Tuning a nanobody against a MarR family regulator

The target is a DNA-binding transcriptional regulator of the MarR family, from Comamonadaceae. Its site is mostly helical, with a tryptophan at one helix end beside a loop, and a second stretch mixing nonpolar and polar side chains.

Target sequence: MRHATDDEALHLGLALARAHARQQQRLEEHLGLWHGLALSDFLLLRVLAQSPEGRLATLPLAHALSVSPSALVRQLLPLEKTGLLIREAGTVRLRPVGRQLHGEAAQTVGAACAGAWRGVSMTEDIASALRSQLDAVACNAAGPAPRAWQS

Starting nanobody: EVQLVESGGGVVQPGRSLRLSCAASGFTLRVSVMHWVRQAPGKGLEWIGYINFKGKTIYNPSLKSLVTISRDDSTNTLYLQMNSLRAEDTAIYYCAKHNPGSLDPEDVRGFLYWGKGTLVTVSS

Co-folded model of the target and the binder:
Amino acid sequence: MRHATDDEALHLGLALARAHARQQQRLEEHLGLWHGLALSDFLLLRVLAQSPEGRLATLPLAHALSVSPSALVRQLLPLEKTGLLIREAGTVRLRPVGRQLHGEAAQTVGAACAGAWRGVSMTEDIASALRSQLDAVACNAAGPAPRAWQS
Amino acid sequence: EVQLVESGGGVVQPGRSLRLSCAASGFTLRVSVMHWVRQAPGKGLEWIGYINFKGKTIYNPSLKSLVTISRDDSTNTLYLQMNSLRAEDTAIYYCAKHNPGSLDPEDVRGFLYWGKGTLVTVSS
Repeated sequence: MRHATDDEALHLGLALARAHARQQQRLEEHLGLWHGLALSDFLLLRVLAQSPEGRLATLPLAHALSVSPSALVRQLLPLEKTGLLIREAGTVRLRPVGRQLHGEAAQTVGAACAGAWRGVSMTEDIASALRSQLDAVACNAAGPAPRAWQS
Repeated sequence: EVQLVESGGGVVQPGRSLRLSCAASGFTLRVSVMHWVRQAPGKGLEWIGYINFKGKTIYNPSLKSLVTISRDDSTNTLYLQMNSLRAEDTAIYYCAKHNPGSLDPEDVRGFLYWGKGTLVTVSS
């Protein structure tokens, strides 16, 4: 026997999963078409672009992307080879070419996201509250530091 | 400042090939989406194709077999190779830098930066 809040949580969780899957597919399509980027690579570049001087230590970067340190290194290798970033003794720094690519790709992502909200009534207050709740849900799902960092 | 300068146009006989160049400055060409567009006398703008960061090219289906877009990253230069030229290929050819806010690859009205164009005349 379920409480009404358990049914609401199930409904919301499945709706979120479907919206995420559709949006992820849309973003992958546009990033690939226009920039030759996977979404995961765009998100890595974005974290660096939002960091002071485009630089972040490897472990905080892995944490921000919710990946293991070894998975992060595998992702960084091709990005370094194409000249978008450079690895320096425990840190990663966005190069000017990578900053330009992120800036252009971010505008594509922004246009694609705006298109997803077309026809949805959204005030600034509602958007802010929704973002805050989604951040809280993501935090709860992550729990303590990811086990990959602890191994 | 973003600048685009096309060159390589001229008079060419039908059936011949021609390569156009577009020298870019003020940005790193290889990470931008770059387009070629043409305008025949008395006609509207016709999108030819584009190239992206990974070197993937997409072409106007009506021109796909006749054109090839490439670039040289070391010289920051975009190229359009045209083969088997016909009289209807007479046009001013432009290169253009993509407007990243545009999601329609064929909508040339939204391009932010254009070159001055180079004239190609195909005549016997």

All structures and binding effects here are computed, not measured. Numbering runs sequentially along each chain and follows no antibody scheme.

At the start, binder Val33, Tyr50, His98 and Pro105 are among the residues surrounding target Trp34, while binder Lys97 forms a salt bridge with target Glu104. Each variant is made from, and compared with, the best design so far, called the baseline.

Does changing binder Asn52 to Asp make binding tighter or looser?

Prediction: Looser. In CDR2, Asn52 hydrogen-bonds to the backbone of target Gly32 and Leu33 and rests against Trp34. Aspartate loses these interactions, plausibly because it cannot donate hydrogen bonds to backbone carbonyls.

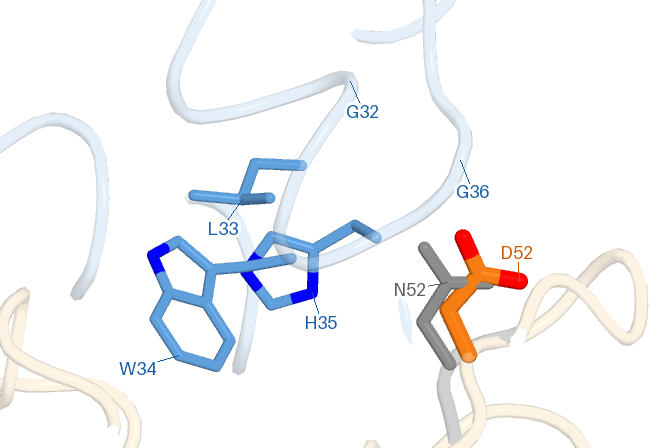
Binder Asn52 to Asp, with the old side chain gray, the new one orange and target Gly32 through Gly36 blue. Each close-up shows one of several predicted models, with close polar atoms joined by dashes; the description keeps to bonds found in a majority of the models.

Will the target be bound less tightly after Thr28 to Leu and Gly101 to Ile?

Prediction: Yes, less tightly. In CDR1, Leu28 still meets target Val97 but loses the backbone hydrogen bond to Gln100. In CDR3, position 101 only grazes the target either way. Binder Ser32, Asn52 and Pro100 also lose hydrogen bonds, and neither mutation can be blamed alone.

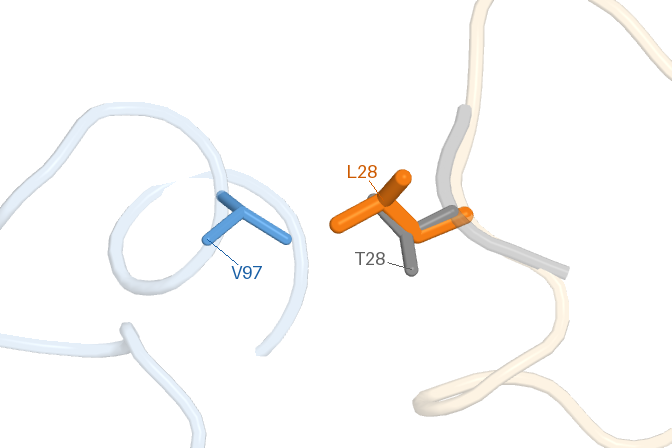
Thr28 to Leu beside target Val97, with the old binder overlaid on the new pose.

Do Phe53 to Arg and Gly101 to Ala strengthen, weaken or preserve binding?

Prediction: They strengthen it, and both enter the baseline. In CDR2, Phe53 lies against target Leu84 and Leu101. Arginine keeps the Leu101 contact and adds hydrogen bonds to the backbone of target His35 and Gly36. These may explain the gain, since binder Ala101 makes little contact, but the pair is tested only together.

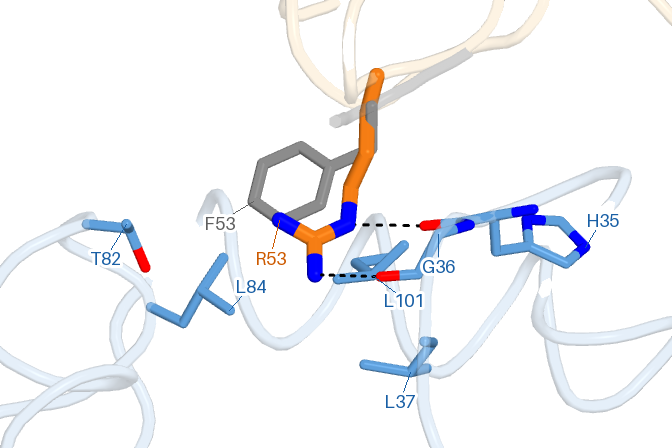
Phe53 to Arg near target His35, Gly36, Leu84 and Leu101.

What happens to binding with Val31 to Leu and Ser32 to Arg?

Prediction: It likely drops sharply. Binder Arg32 trades serine's hydrogen bonds to target Gln100 and Glu104 for a salt bridge with Glu104, and binder Leu31 loses touch with Gln100. Their neighbours Thr28 and Arg30 lose hydrogen bonds too, suggesting that the added bulk displaces CDR1.

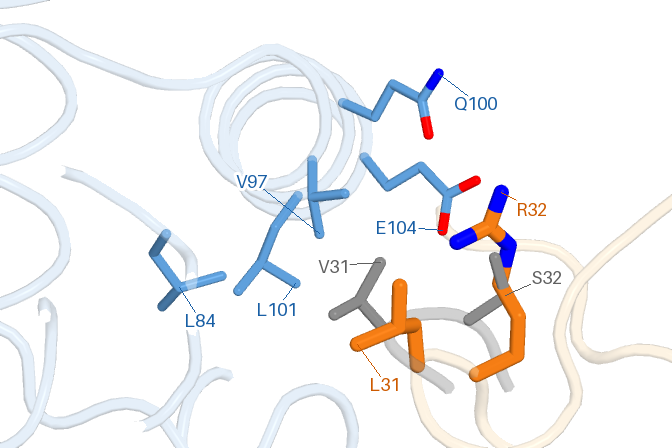
Val31 to Leu and Ser32 to Arg near target Val97, Gln100 and Glu104.

If Thr28 to Val and Pro105 to Tyr were made, would binding suffer?

Prediction: No, it would hold steady, and the baseline stands. Valine, similar in shape to threonine, keeps its contacts with target Val97 and Gln100. In CDR3, Tyr105 reaches target Leu33 as well as Trp34, with no evident net benefit.

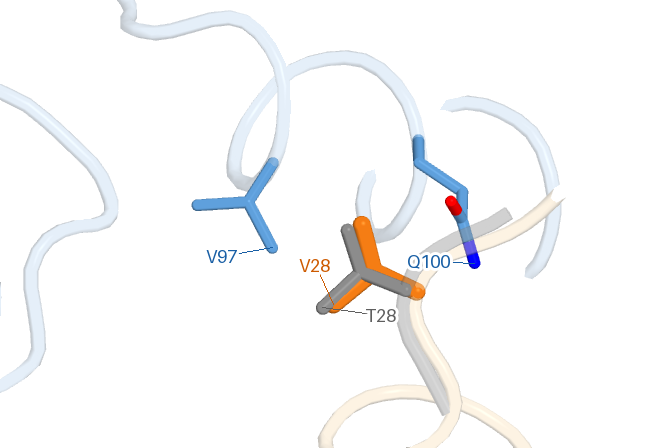
Thr28 to Val beside target Val97 and Gln100.

Does pairing Thr28 to Tyr with Val31 to Gln favour or disfavour binding?

Prediction: It disfavours binding. Tyrosine spreads across target Pro96, Val97 and Gln100, but glutamine gives up valine's contact with Gln100, and binder Arg30 loses its hydrogen bond to target Thr82. Either mutation could be responsible.

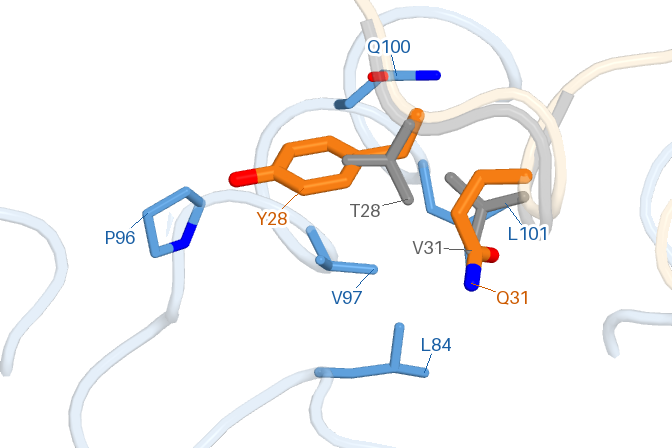
Thr28 to Tyr and Val31 to Gln near target Pro96, Val97 and Gln100.

Is binding tighter or looser with Thr28 to Ile and Val33 to Thr?

Prediction: Tighter, so both are carried forward. Binder Ile28 adds packing against target Gln100. Binder Thr33 stays against target Trp34 and also hydrogen-bonds to its backbone, supplying a hydroxyl with little change in size. Together these gains appear to outweigh losses at binder Val31 and Ser32.

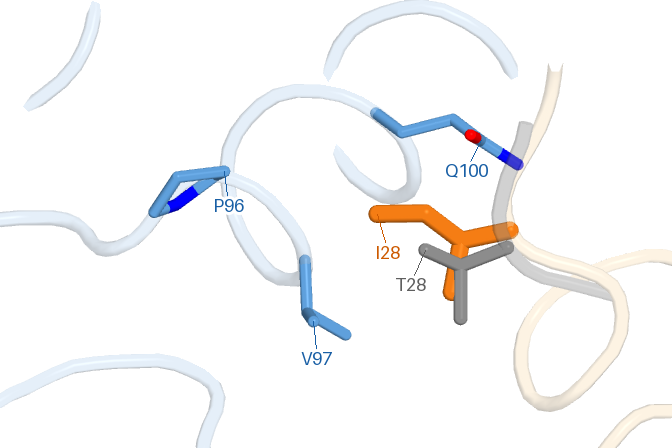
Thr28 to Ile beside target Pro96, Val97 and Gln100.

Will binding loosen after Ser32 to Ala and Pro105 to Ser?

Prediction: No, it stays about equally tight, and neither is kept. Alanine drops the hydrogen bond to target Gln100, while binder Val31 regains contact there, perhaps compensating. Binder Ser105 touches target Trp34 as proline does.

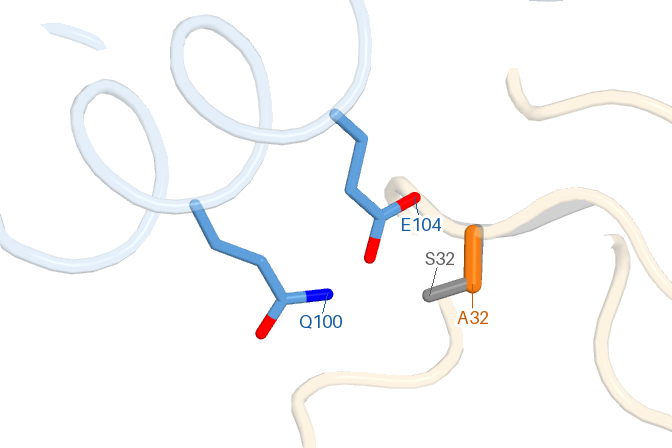
Ser32 to Ala near target Gln100 and Glu104.

Does Ser32 to Tyr strengthen, weaken or preserve binding?

Prediction: It weakens binding. Tyrosine keeps a hydrogen bond to target Gln100 and leans on Glu104, but binder Ile28 loses its hold on Gln100. The large ring probably shifts the surrounding loop.

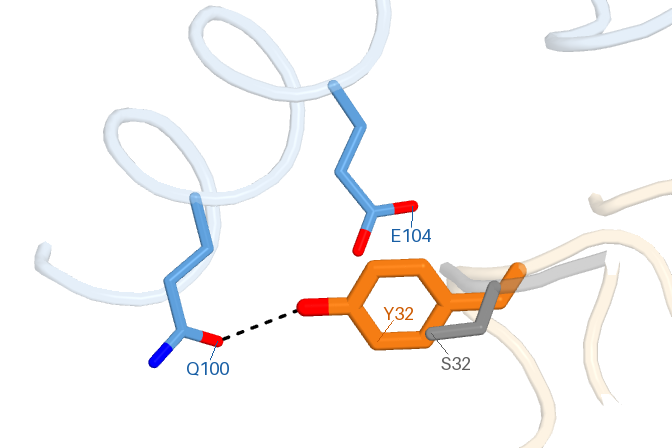
Ser32 to Tyr near target Gln100 and Glu104.

What happens to binding in the Arg53 to Trp variant?

Prediction: It likely falls a long way. Tryptophan retains hydrogen bonds to the backbone of target His35 and Gly36 and extends to Thr82 and Leu84, so the contacts do not explain the loss. Arginine's charge or flexibility may matter.

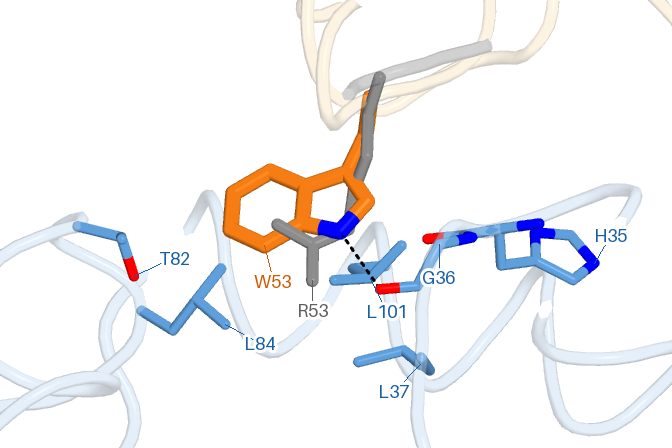
Arg53 to Trp among target His35, Gly36, Thr82, Leu84 and Leu101.

Would binding suffer from Ile58 to Leu and Pro105 to Ala?

Prediction: No, it would hold steady, leaving the baseline unchanged. In CDR2, position 58 loses only a glancing contact with target Leu33, and binder Ala105 still meets target Trp34.

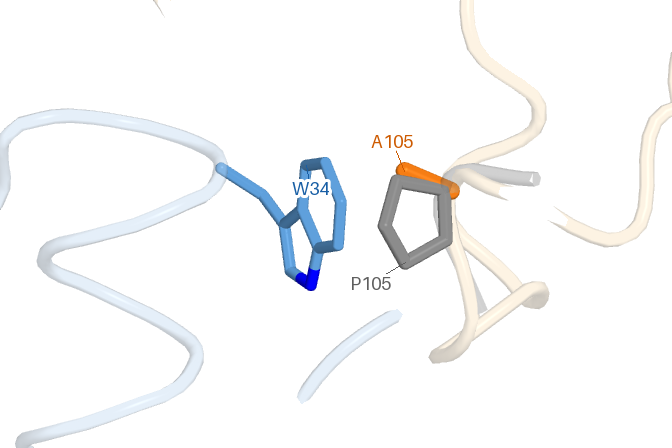
Pro105 to Ala beside target Trp34.

Do Arg30 to Lys and Arg53 to Leu favour or disfavour binding?

Prediction: They strongly disfavour it. Lysine loses the hydrogen bond to the backbone of target Thr82, and leucine, with no polar side-chain group, loses those to target His35 and Gly36. Both new residues scarcely reach the target, so the cost may be shared.

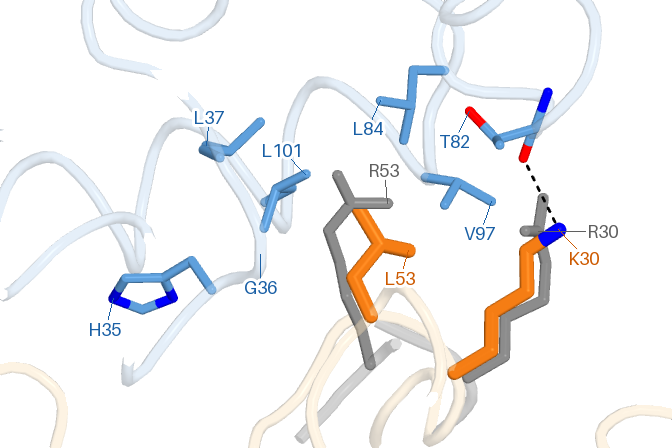
Arg30 to Lys and Arg53 to Leu near target His35, Gly36, Thr82 and Val97.

Does Thr33 to Leu make binding tighter or looser?

Prediction: Looser. Leucine still touches target Trp34 but loses the hydrogen bond to its backbone. This single mutation suggests that threonine's hydroxyl, its small size or both are useful here.

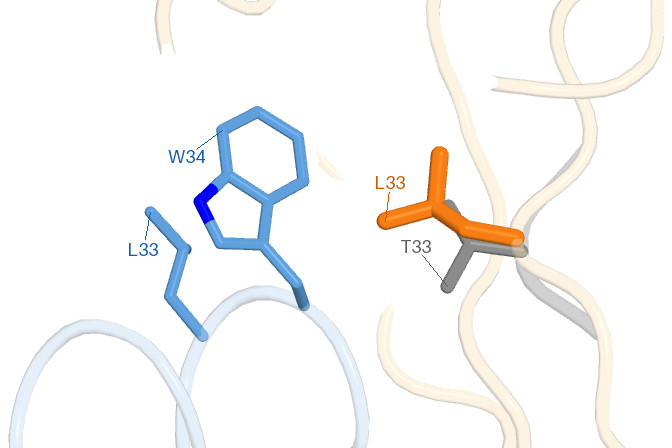
Binder Thr33 to Leu beside target Leu33 and Trp34.

Will the target be held less tightly after Ile28 to Thr and Ile58 to Val?

Prediction: No, about equally, and the baseline stays. Threonine gives up packing on target Gln100 but keeps the backbone hydrogen bond. Binder Val58 and Tyr50 lose touch with target Leu33, while binder Val31 and Ser32 gain contacts. This hints that Ile28 is not essential to the earlier gain.

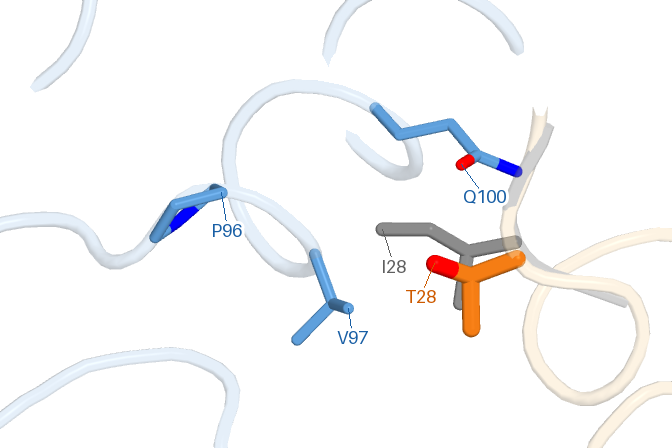
Ile28 to Thr beside target Pro96, Val97 and Gln100.

Does combining Arg53 to Trp with Phe111 to Leu strengthen, weaken or preserve binding?

Prediction: It weakens binding. Tryptophan packs broadly, this time without hydrogen bonds to the backbone of target His35 and Gly36. Binder position 111 has no lasting target contact with either side chain, so it is unclear why the loss is milder than with tryptophan alone.

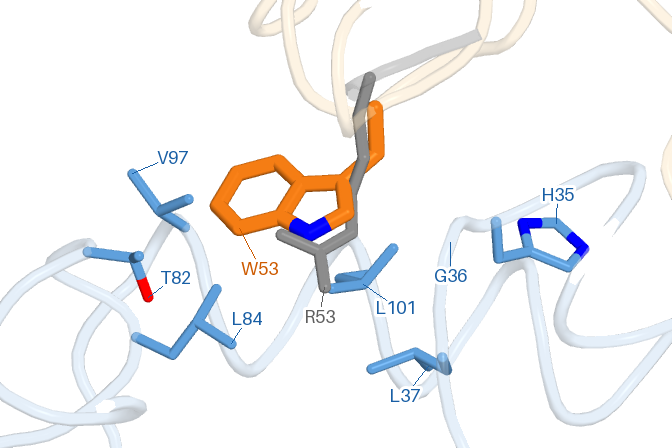
Arg53 to Trp among target His35, Gly36, Leu84, Val97 and Leu101.

What happens to binding with Thr33 to Tyr?

Prediction: It likely drops steeply. The hydrogen bond moves from the backbone of target Trp34 to that of Leu33, while binder Tyr50 loses its grip on that leucine and binder Arg30 its bond to target Thr82. The ring may be too large for this spot.

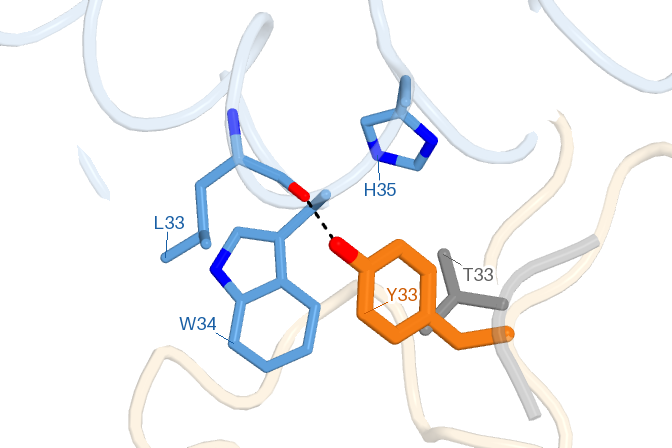
Binder Thr33 to Tyr beside target Leu33, Trp34 and His35.

Would binding suffer from Arg53 to His?

Prediction: Yes, it would. Histidine keeps the hydrogen bond to the backbone of target His35 and the contact with Leu101, but loses the bond to Gly36. Shorter and mostly neutral, it seems only a partial substitute.

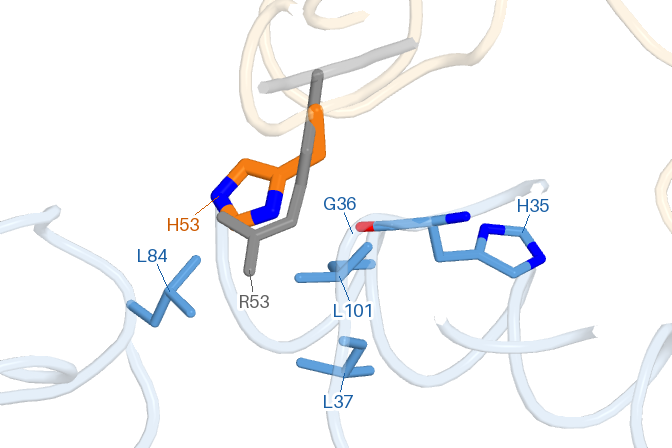
Arg53 to His near target His35, Gly36 and Leu101.

Does Pro100 to Tyr favour or disfavour binding?

Prediction: It favours binding and joins the baseline. In CDR3, proline lies against target Glu104 and Gln107 and bonds through its backbone to Thr108. Tyrosine gives up that bonding but keeps the packing, reaches target Trp34 and His35, and hydrogen-bonds to Glu104. Bridging both parts of the site plausibly outweighs the hydrogen bonds lost here and at binder Arg30 and Tyr50.

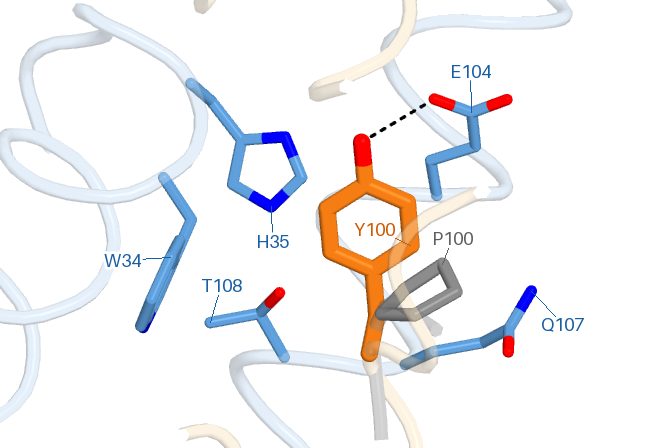
Pro100 to Tyr among target Trp34, His35, Glu104, Gln107 and Thr108.

This last variant is the best overall. It carries Thr28 to Ile, Val33 to Thr, Phe53 to Arg, Pro100 to Tyr and Gly101 to Ala, and is predicted to bind far better than the start, with a confidently modelled interface.

Final nanobody: EVQLVESGGGVVQPGRSLRLSCAASGFILRVSTMHWVRQAPGKGLEWIGYINRKGKTIYNPSLKSLVTISRDDSTNTLYLQMNSLRAEDTAIYYCAKHNYASLDPEDVRGFLYWGKGTLVTVSS

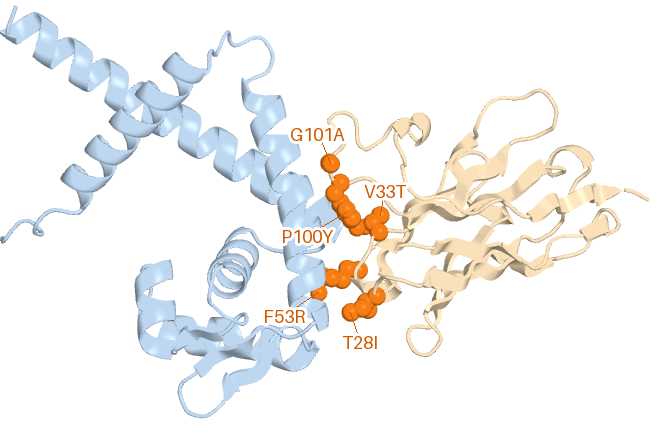
The whole final complex, with the target pale blue, the binder pale orange and the mutated side chains as orange spheres.

Against this target, the predictions favour surrounding its Trp34 while hydrogen-bonding to the nearby backbone. On the binder, that means a small hydroxyl-bearing threonine at 33, a long, positive arginine at 53 and a tyrosine at 100 that spans to target Glu104, which also pairs with binder Lys97. Compact residues at binder 31 and 32 appear to suit the helix around target Gln100. At binder 28, the beta-branched threonine, valine and isoleucine all seem acceptable, and positions 58 and 105 tolerate the substitutions tried.

The predictions disfavour bulk at binder 32 or 33, aspartate at 52 and every tested replacement of Arg53, even those that touch more of the target.